The target was a nuclear transport factor 2 family protein from Chryseobacterium. Its site comprised a hollow lined with aromatic and aliphatic side chains, a β-strand along the rim, and an extended N-terminal segment that ran from hydrophobic residues into basic ones.

Target sequence: MFCFTIRKKGRKYFRFISDHLDWNLPGNKQKFPWTGKRQTKKEIEEFFKELYSNVKPEKFEIDFIAVNGENATATGHLSSKILKFNKIFTTEFVVIFKVVNGKIVKYHFLEDSYKLNEEMQSEAINVQ

The binder was a 92-residue miniprotein. Its first helix lay in the hollow, its third strand paired with the rim, and its first and fourth strands flanked the target's N-terminal segment, with the second helix alongside.

Starting binder sequence: MSRDSEIRRGVLASLRRRFLEGVPDEDPVNVSFRLTDDSLLIRMTVTGADGDDRTVFRFSLDAERQKPPASEEERRAIAERFLDQLGFEIVE

Structure prediction before any mutation:
């Protein structure tokens, strides 16, 4: 077993990402502003800024990656603290990819958005 | 490296910001590798100021006919090359 210390990010992230792509993480945008569609590298930077202003990752595990031609899928499970609600969200996920000429042109991150919406309720919702 | 392997590595690299970007700059991120006959196991842990470790990322990639390396030096070189191919920066 070998251990390394790594830098949190680098300029190499976008070398696998097309300049224009079909990016989506579906969800209730009113409650979860990082969700929704994006198309450009600049918008993807904005996605990560929005995500990490609202979410603290606790666990991210990839269980399986499958490739068939230009199509790929990664399956796994994650846990994240949703800061606004001070609650842990745990879900399986599937990411659907399409890769053309060594670049990702489709990135659809699918998780249990219904569970996210139902579990992330505030006490104010029950004031009826 | 096969076309499928290149796609797997690109796909994996595209997900790295889901676990690394949310870690405070002061918290070190440690990556451990274990090479088996049929798996490459990767774990990333964050050690907090109190010495509290938590795993932020785990991944298992099936070994695609790679032979296990014989020496510690060879194992380290494989792990370093893998991190570079995924676009991580190693702080030595």
């Amino acid at each position: 077993m070998f251990c390394f210390t790594i830098r949190k990010k680098g300029r190499k992230y976008f070398r696998f990402i097309s300049d224009h792509l079909d990016w989506n993480l579906p969800g209730n945008k009113q409650k979860f502003p990082w969700t929704g569609k994006r198309q450009t590298k600049k918008e993807i930077e904005e996605f990560f800024k929005e995500l990490y202003s609202n979410v603290k990752p606790e666990k991210f595990e990839i269980d399986f990656i499958a490739v068939n031609g230009e199509n790929a899928t990664a399956t796994g499970h994650l846990s994240s603290k949703i800061l606004k609600f001070n609650k842990i969200f745990t879900t399986e996920f599937v990411v659907i990819f399409k890769v053309v000429n060594g670049k990702i042109v489709k990135y659809h991150f699918l998780e249990d958005s219904y569970k996210l919406n139902e579990e992330m309720q505030s006490e104010a919702i029950n004031v009826q | 490296m096969s076309r499928d392997s290149e796609i797997r590595r690109g796909v994996l690299a595209s997900l790295r910001r889901r676990f690394l970007e949310g870690v405070p700059d002061e918290d070190p991120v440690n990556v451990s590798f274990r090479l088996t006959d049929d798996s490459l196991l990767i774990r990333m842990t964050v050690t907090g100021a109190d010495g509290d470790d938590r795993t932020v990322f785990r991944f298992s990639l099936d070994a695609e006919r790679q032979k296990p390396p014989a020496s510690e030096e060879e194992r380290r070189a494989i792990a370093e090359r893998f991190l570079d191919q995924l676009g991580f920066e190693i702080v030595e």

All structures, gains, losses and neutral effects described here were estimated by computation rather than measured. Each step introduced three substitutions together into the template, the best design up to that point. Residues belong to the binder unless marked as the target's.

The first step put glutamine in place of Glu21, arginine in place of Leu86 and glutamine in place of Glu89, and produced a loss in predicted binding. In the first helix, Gln21 added target Leu51 and Pro57 to an existing contact with target Tyr52, but nearby Arg17 lost its backbone hydrogen bond to that tyrosine. Gln89 remained paired with the backbone of target Arg7 without packing against it, perhaps for want of a complementary charge. Neither residue at position 86 engaged the target steadily.

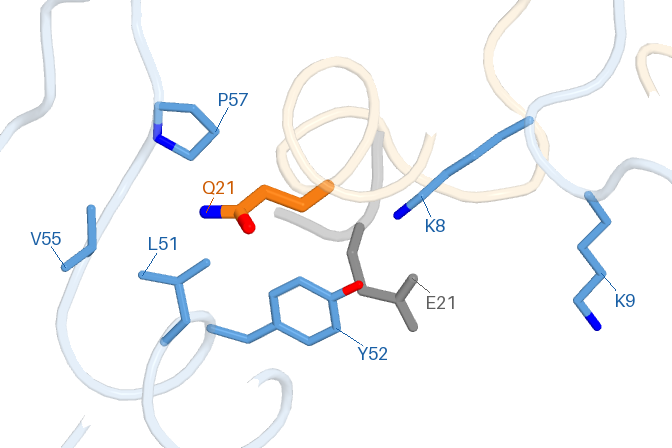
Glutamine in place of Glu21 near target Leu51, Tyr52 and Pro57, with the old side chain gray, the new one orange and target residues blue. Dashes in these pictures mark polar contacts in a single prediction; some don't hold up in repeat predictions, and the text doesn't count them.

As I read the prediction, serine in place of Asp4, leucine in place of Arg18 and histidine in place of Leu20 were a large loss for binding. All three lay in the first helix, where Asp4 had rested on target Val67, Arg18 on target Leu51, Phe60 and Phe109, and Leu20 on target Lys8. The variant could not be placed reliably on the target, so its contacts offered no explanation.

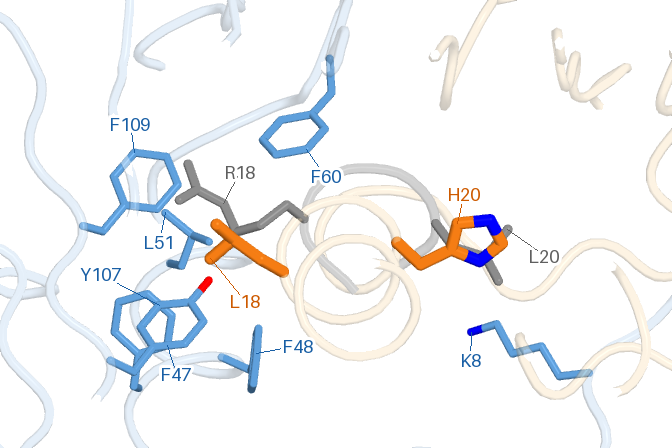
Leucine in place of Arg18 and histidine in place of Leu20, with target Lys8, Leu51, Phe60 and Phe109.

For methionine in place of Phe19, tryptophan in place of Met44 and lysine in place of Arg58, the predicted outcome was a loss of affinity. Met19 still met target Phe60, and Trp44, in the second strand, reached target Ile6 more fully than methionine had. Lys58 preserved the third strand's backbone pairing with target Ile62 but lacked the salt bridge to target Glu61. Losing that bridge, or the aromatic ring at position 19, may have outweighed the added packing.

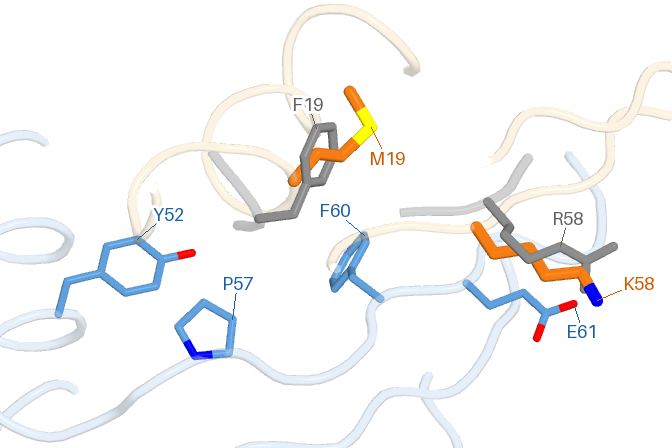
Lysine in place of Arg58 and methionine in place of Phe19, beside target Phe60 and Glu61.

When asparagine in place of Arg16, alanine in place of Gly22 and arginine in place of Pro24 entered the template, predicted binding improved. Ala22, at the end of the first helix, settled against target Tyr52, which glycine had only grazed. Asn16 gave up arginine's contacts with target Gly10 and Tyr13, while loop position 24 remained marginal. Nearby, Arg17 lost a salt bridge to target Glu45 but gained packing on target Phe14, and Glu21 reached target Phe48. Alanine's methyl group and preference for helices offered a plausible, though unisolated, explanation. This variant became the template.

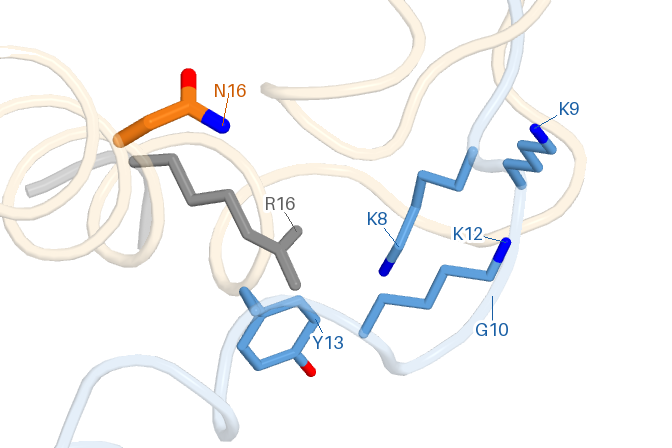
Asparagine in place of Arg16, near target Gly10, Lys12 and Tyr13.

Introduced into that template, isoleucine in place of Val29, glutamate in place of Val56 and phenylalanine in place of Arg75 produced a large loss in modelled binding. Ile29 retained its contacts with target Ile6, and Phe75 with target Phe2, although Phe33 and Pro69 left that ring. The sharper change was in the third strand: Val56 had formed backbone hydrogen bonds with target Glu58 and Phe60, whereas Glu56 scarcely reached the target. A β-branched residue favors an extended backbone, and its removal may have loosened the pairing.

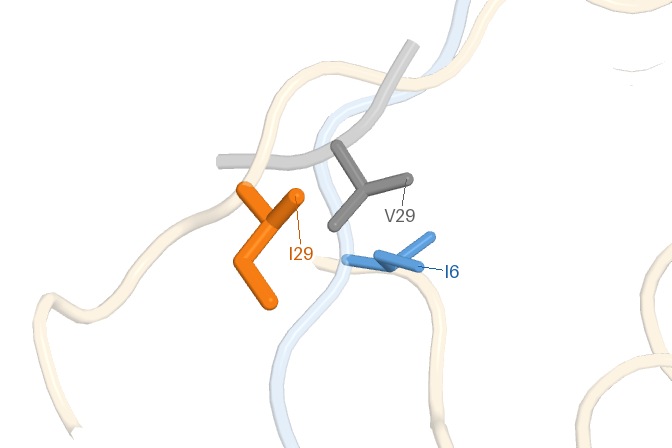
Isoleucine in place of Val29, beside target Ile6.

I took alanine in place of Val11, serine in place of Asp25 and glutamine in place of Asn30 to be a severe loss for predicted binding. Val11 had packed from the first helix against target Ile65 and Phe97, and Asp25 had formed a salt bridge from its loop to target Lys8; Asn30 had been peripheral. No dependable complex emerged, but reduced hydrophobic bulk and a missing charge were both reasonable suspects.

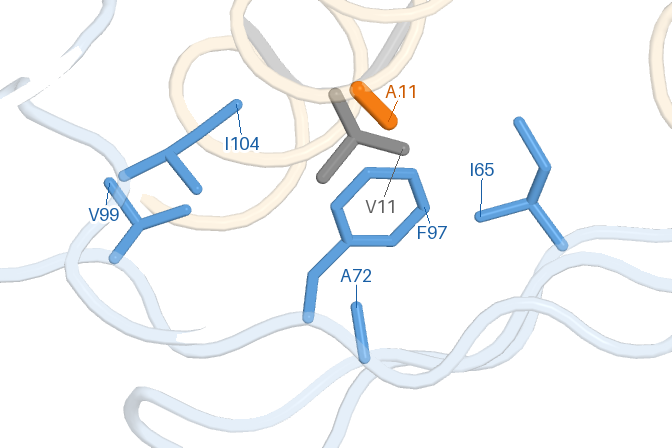
Alanine in place of Val11, among target Ile65, Ala72 and Phe97.

With phenylalanine in place of Leu15, tyrosine in place of Asp53 and aspartate in place of Phe88, the predicted outcome was a large loss of affinity. Leu15 had fitted among target Phe60, Ile62 and Phe97, and Phe88, in the fourth strand, had covered target Ile6, Arg7 and Lys8. Asp53 had lacked a steady partner. The new arrangement was uncertain, but a rigid ring may have crowded the hollow, and aspartate offered little nonpolar surface to replace Phe88.

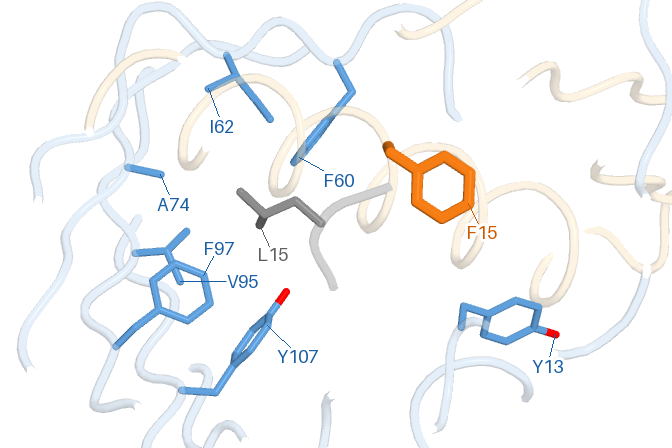
Phenylalanine in place of Leu15, overlaid on the earlier design's pose among target Phe60, Ile62 and Phe97.

When the template received aspartate in place of Glu21, methionine in place of Arg58 and isoleucine in place of Glu89, computed binding declined sharply. Glu21 had lain against target Phe48 and Tyr52, Arg58 against target Glu61, and Glu89 had formed a salt bridge with target Arg7. With no trustworthy structure for the variant, shorter reach at position 21 and the removal of two complementary charges remained only possible causes.

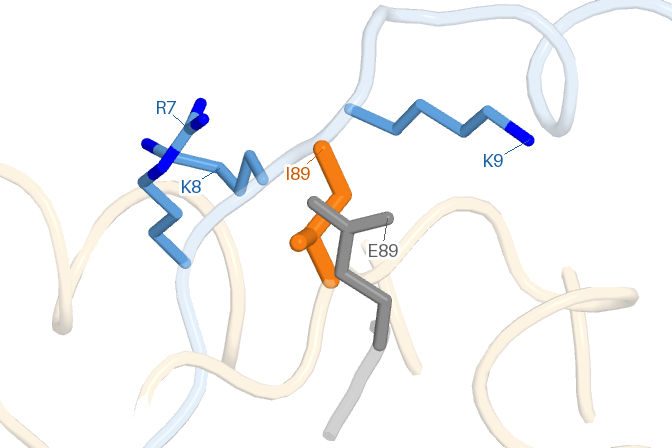
Isoleucine in place of Glu89, beside target Arg7, Lys8 and Lys9.

Introduced together, glutamine in place of Gly10, glutamate in place of Val56 and proline in place of Arg58 produced a large loss in predicted binding. Gln10 gained a hydrogen bond from the first helix to the backbone of target Gly102. Positions 56 and 58, however, surrendered their backbone pairing with target Glu58, Phe60 and Ile62. Proline still lay against the rim but had no amide hydrogen to donate, and Glu56 again accompanied an unpaired strand, suggesting that packing could not replace these bonds.

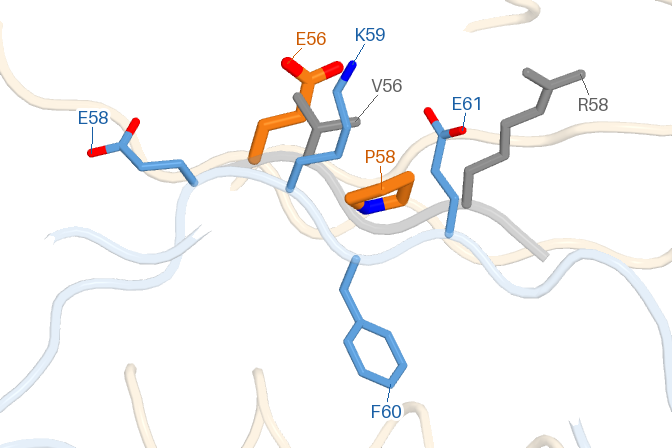
Proline in place of Arg58 and glutamate in place of Val56, along target Glu58 to Glu61.

On my reading, leucine in place of Arg17, proline in place of Glu21 and glutamate in place of Asp84 were a heavy loss for modelled binding. Arg17 and Glu21 had together covered target Phe14, Phe48 and Tyr52, while Asp84, in the second helix, had formed a salt bridge with target Lys9. Proline may have distorted the end of the first helix, though the complex was too uncertain to show it.

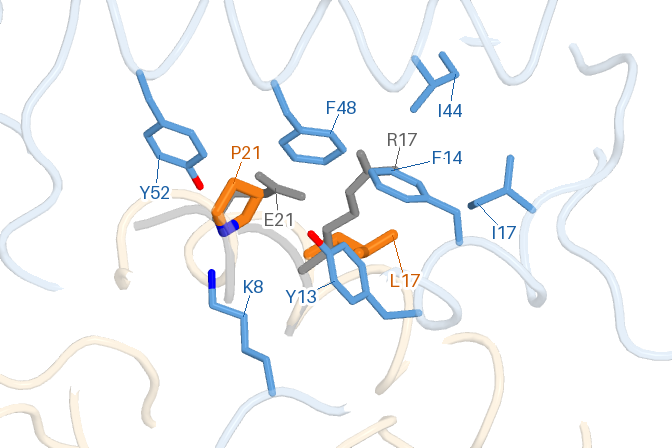
Leucine in place of Arg17 and proline in place of Glu21, near target Phe14, Phe48 and Tyr52.

For glutamine in place of Arg18, serine in place of Thr55 and tyrosine in place of Phe88, the predicted outcome was essentially unchanged affinity. Gln18 kept its packing on target Phe48 and Phe60 and its backbone hydrogen bond to target Tyr52, but lost target Phe109. Ser55 retained the hydrogen bond to target Pro57 without the packing, and Tyr88 still covered target Ile6 and Arg7, though not target Lys8. Each replacement apparently preserved enough of its predecessor's chemistry, and the charge at position 18 seemed dispensable in this company. The template was left as it was.

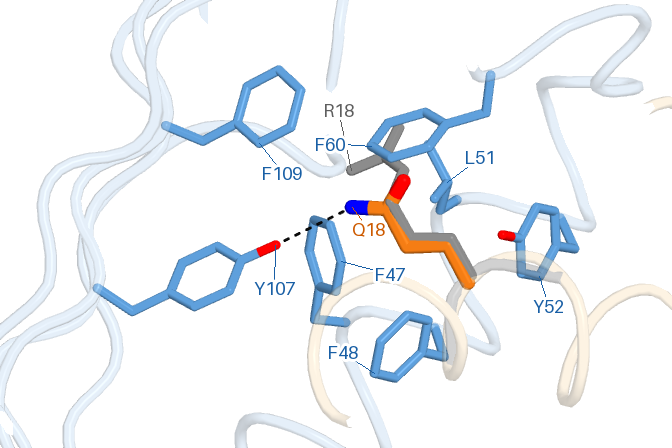
Glutamine in place of Arg18, among target Phe48, Tyr52, Phe60 and Phe109.

When tryptophan was put in place of both Ser14 and Asp53, with methionine in place of Ile90, predicted binding declined steeply. Ser14 had hardly touched the hollow, whereas Trp14 met a broad surface including target Tyr13, Trp23, Phe48 and Tyr107. Trp53 reached target Lys56 and Pro57, and Met90 stayed on target Phe4. Yet Val11 left target Ile65, Leu20 no longer packed against target Lys8, and Phe33 lost its backbone pairing with target Phe2. The added bulk may have shifted the binder out of its established fit.

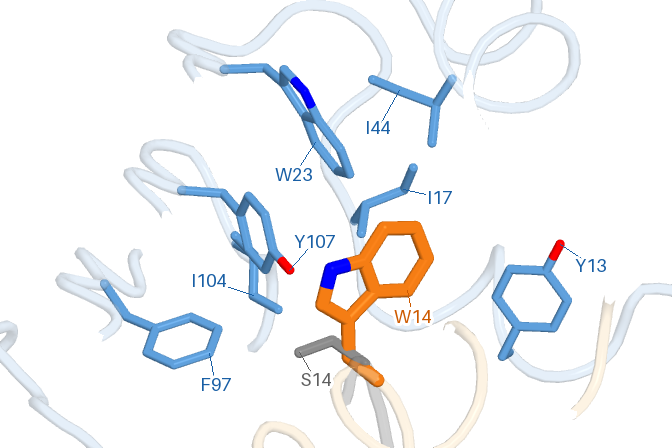
Tryptophan in place of Ser14, among target Tyr13, Ile17, Trp23 and Tyr107.

Placed in the template, phenylalanine in place of Ala13, leucine in place of Pro28 and valine in place of Arg75 produced a large loss in computed binding. Phe13 found no partner beyond target Phe16, which alanine already reached. In the loop, Leu28 lost a faint contact with target Ile6, and Asp25 lost its salt bridge to target Lys8. Val75 still touched target Phe2, but Phe33 and Pro69 withdrew from it, as they had with Phe75. Arg75 may therefore have helped organize the packing around that ring.

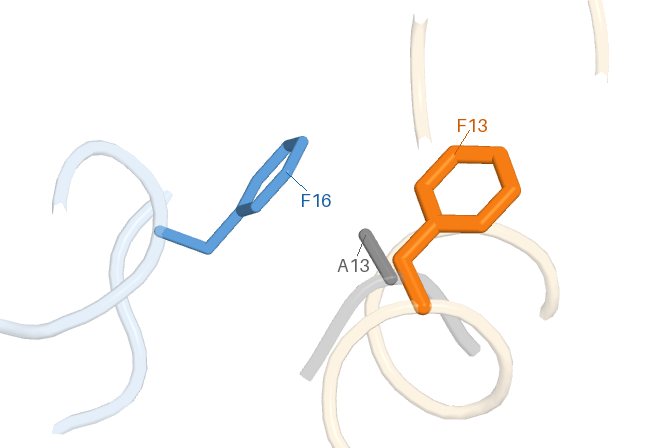
Phenylalanine in place of Ala13, beside target Phe16.

As I read it, proline in place of Arg24, proline in place of Glu72 and tryptophan in place of Phe88 were a gain for predicted binding. Position 24 returned to its original residue and still only brushed target Lys8. Pro72, in the second helix, gave up a slight contact with target Phe4. Trp88 covered target Ile6, Arg7 and Lys8 as phenylalanine had. Its broader ring may have fitted them better, or the prolines may have stiffened the binder; the contacts did not settle the matter. All three substitutions were carried forward as the new template.

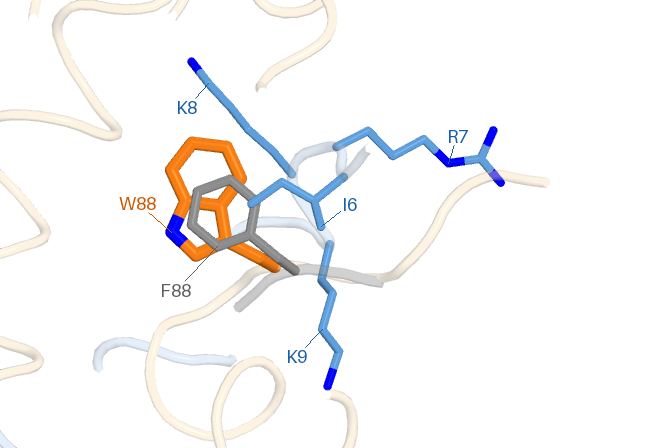
Tryptophan in place of Phe88, alongside target Ile6, Arg7 and Lys8.

For asparagine in place of both Leu15 and Glu21, with lysine in place of Phe33, the predicted outcome was a large loss of affinity. Leu15 had occupied the nonpolar hollow, and Phe33, in the first strand, had lain against target Phe2 and Phe4. In this template Glu21 had also formed a salt bridge with target Arg11. No reliable binding mode was found, consistent with the cost of burying polar groups against hydrophobic surfaces.

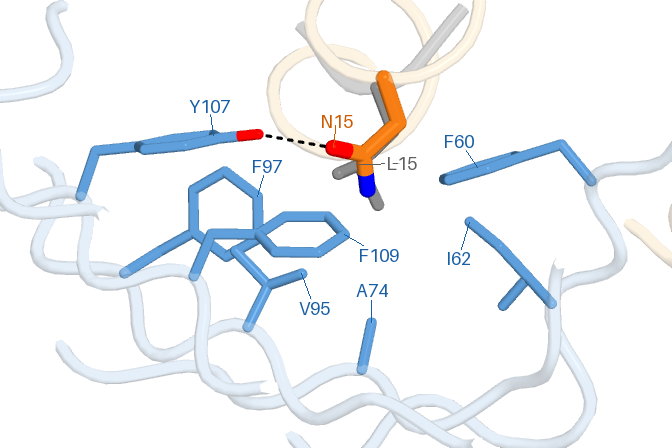
Asparagine in place of Leu15, among target Phe60, Ile62 and Phe97.

When phenylalanine in place of Ile7, methionine in place of Val11 and phenylalanine in place of Val31 were introduced, modelled binding declined greatly. Phe7 added target Glu70 and Ala72 to its partners, but Met11 exchanged target Ile65 for target Ala72, and Asp4 and Arg8 lost their packing on target Val67 and Ile65, respectively. Phe31 kept its backbone pairing with target Phe4 but no longer packed against it. The larger side chains, although still hydrophobic, seemed to fit less well than the compact branched ones.

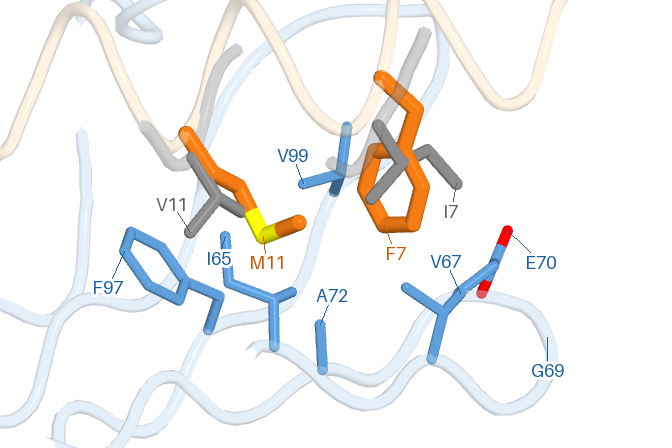
Phenylalanine in place of Ile7 and methionine in place of Val11, near target Ile65, Val67, Ala72 and Phe97.

Introduced into the template, glycine in place of Phe33, tyrosine in place of Asp84 and glutamine in place of Trp88 produced a large loss in predicted binding. Gly33 preserved the backbone pairing but had no side chain to offer target Phe2 and Phe4. Tyr84 lost the salt bridge to target Lys9, Gln88 retained only target Ile6, and Gly87 lost its backbone bond to target Lys9. The hold on the target's N-terminal segment had apparently loosened at both ends.

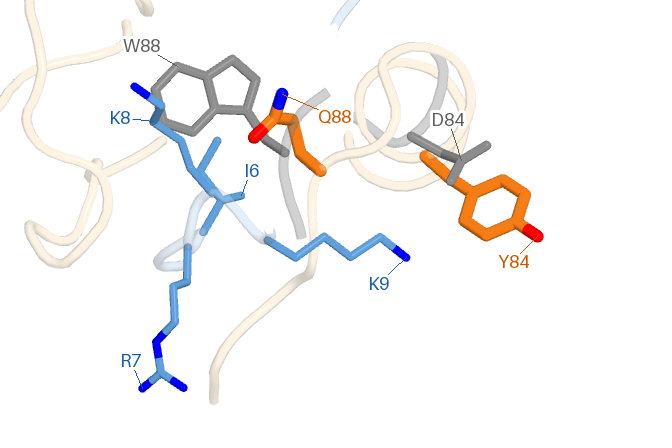
Glutamine in place of Trp88 and tyrosine in place of Asp84, along target Ile6 to Lys9.

The best design was thus the template formed at the fourteenth step. It carried asparagine in place of Arg16, alanine in place of Gly22, proline in place of Glu72 and tryptophan in place of Phe88. Its predicted binding was far better than that of the starting design, and its interface was modelled with confidence.

Final binder sequence: MSRDSEIRRGVLASLNRRFLEAVPDEDPVNVSFRLTDDSLLIRMTVTGADGDDRTVFRFSLDAERQKPPASPEERRAIAERFLDQLGWEIVE

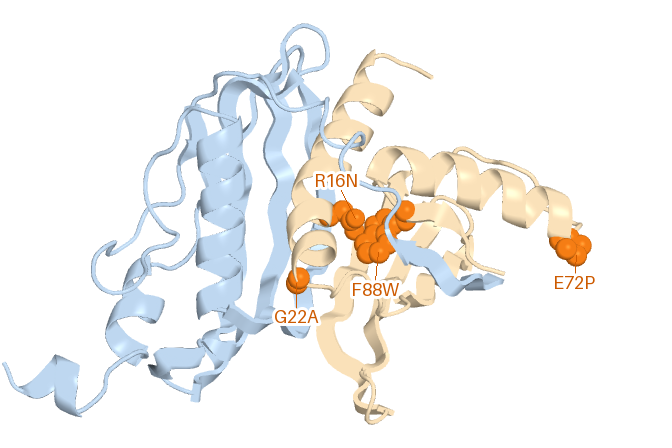
The final complex, with the target pale blue, the binder pale orange and side chains that differ from the start as orange spheres.

The predictions favored a binder that held the hollow, the rim and the N-terminal segment together, although no substitution was tested alone. In the first helix they favored aliphatic residues of moderate size at positions 7, 11 and 15, small residues at 13 and 14, and alanine at 22 against target Tyr52. The long side chains of Arg17 and Glu21 supplied both packing and salt bridges, while position 18 tolerated glutamine. Along the rim, they favored intact backbone pairing through Val56 and Arg58, with the arginine facing target Glu61.

Around the target's N-terminal segment, the predictions favored valines at 29 and 31, Phe33 and Arg75 beside target Phe2, an aromatic residue at 88 (tryptophan in the best design), and acidic residues at 25, 84 and 89 opposite target Lys8, Lys9 and Arg7, respectively. They disfavored combinations that crowded the hollow, replaced hydrophobic anchors with polar groups, removed complementary charges, or put glutamate at 56 or proline at 58, even when new contacts appeared elsewhere.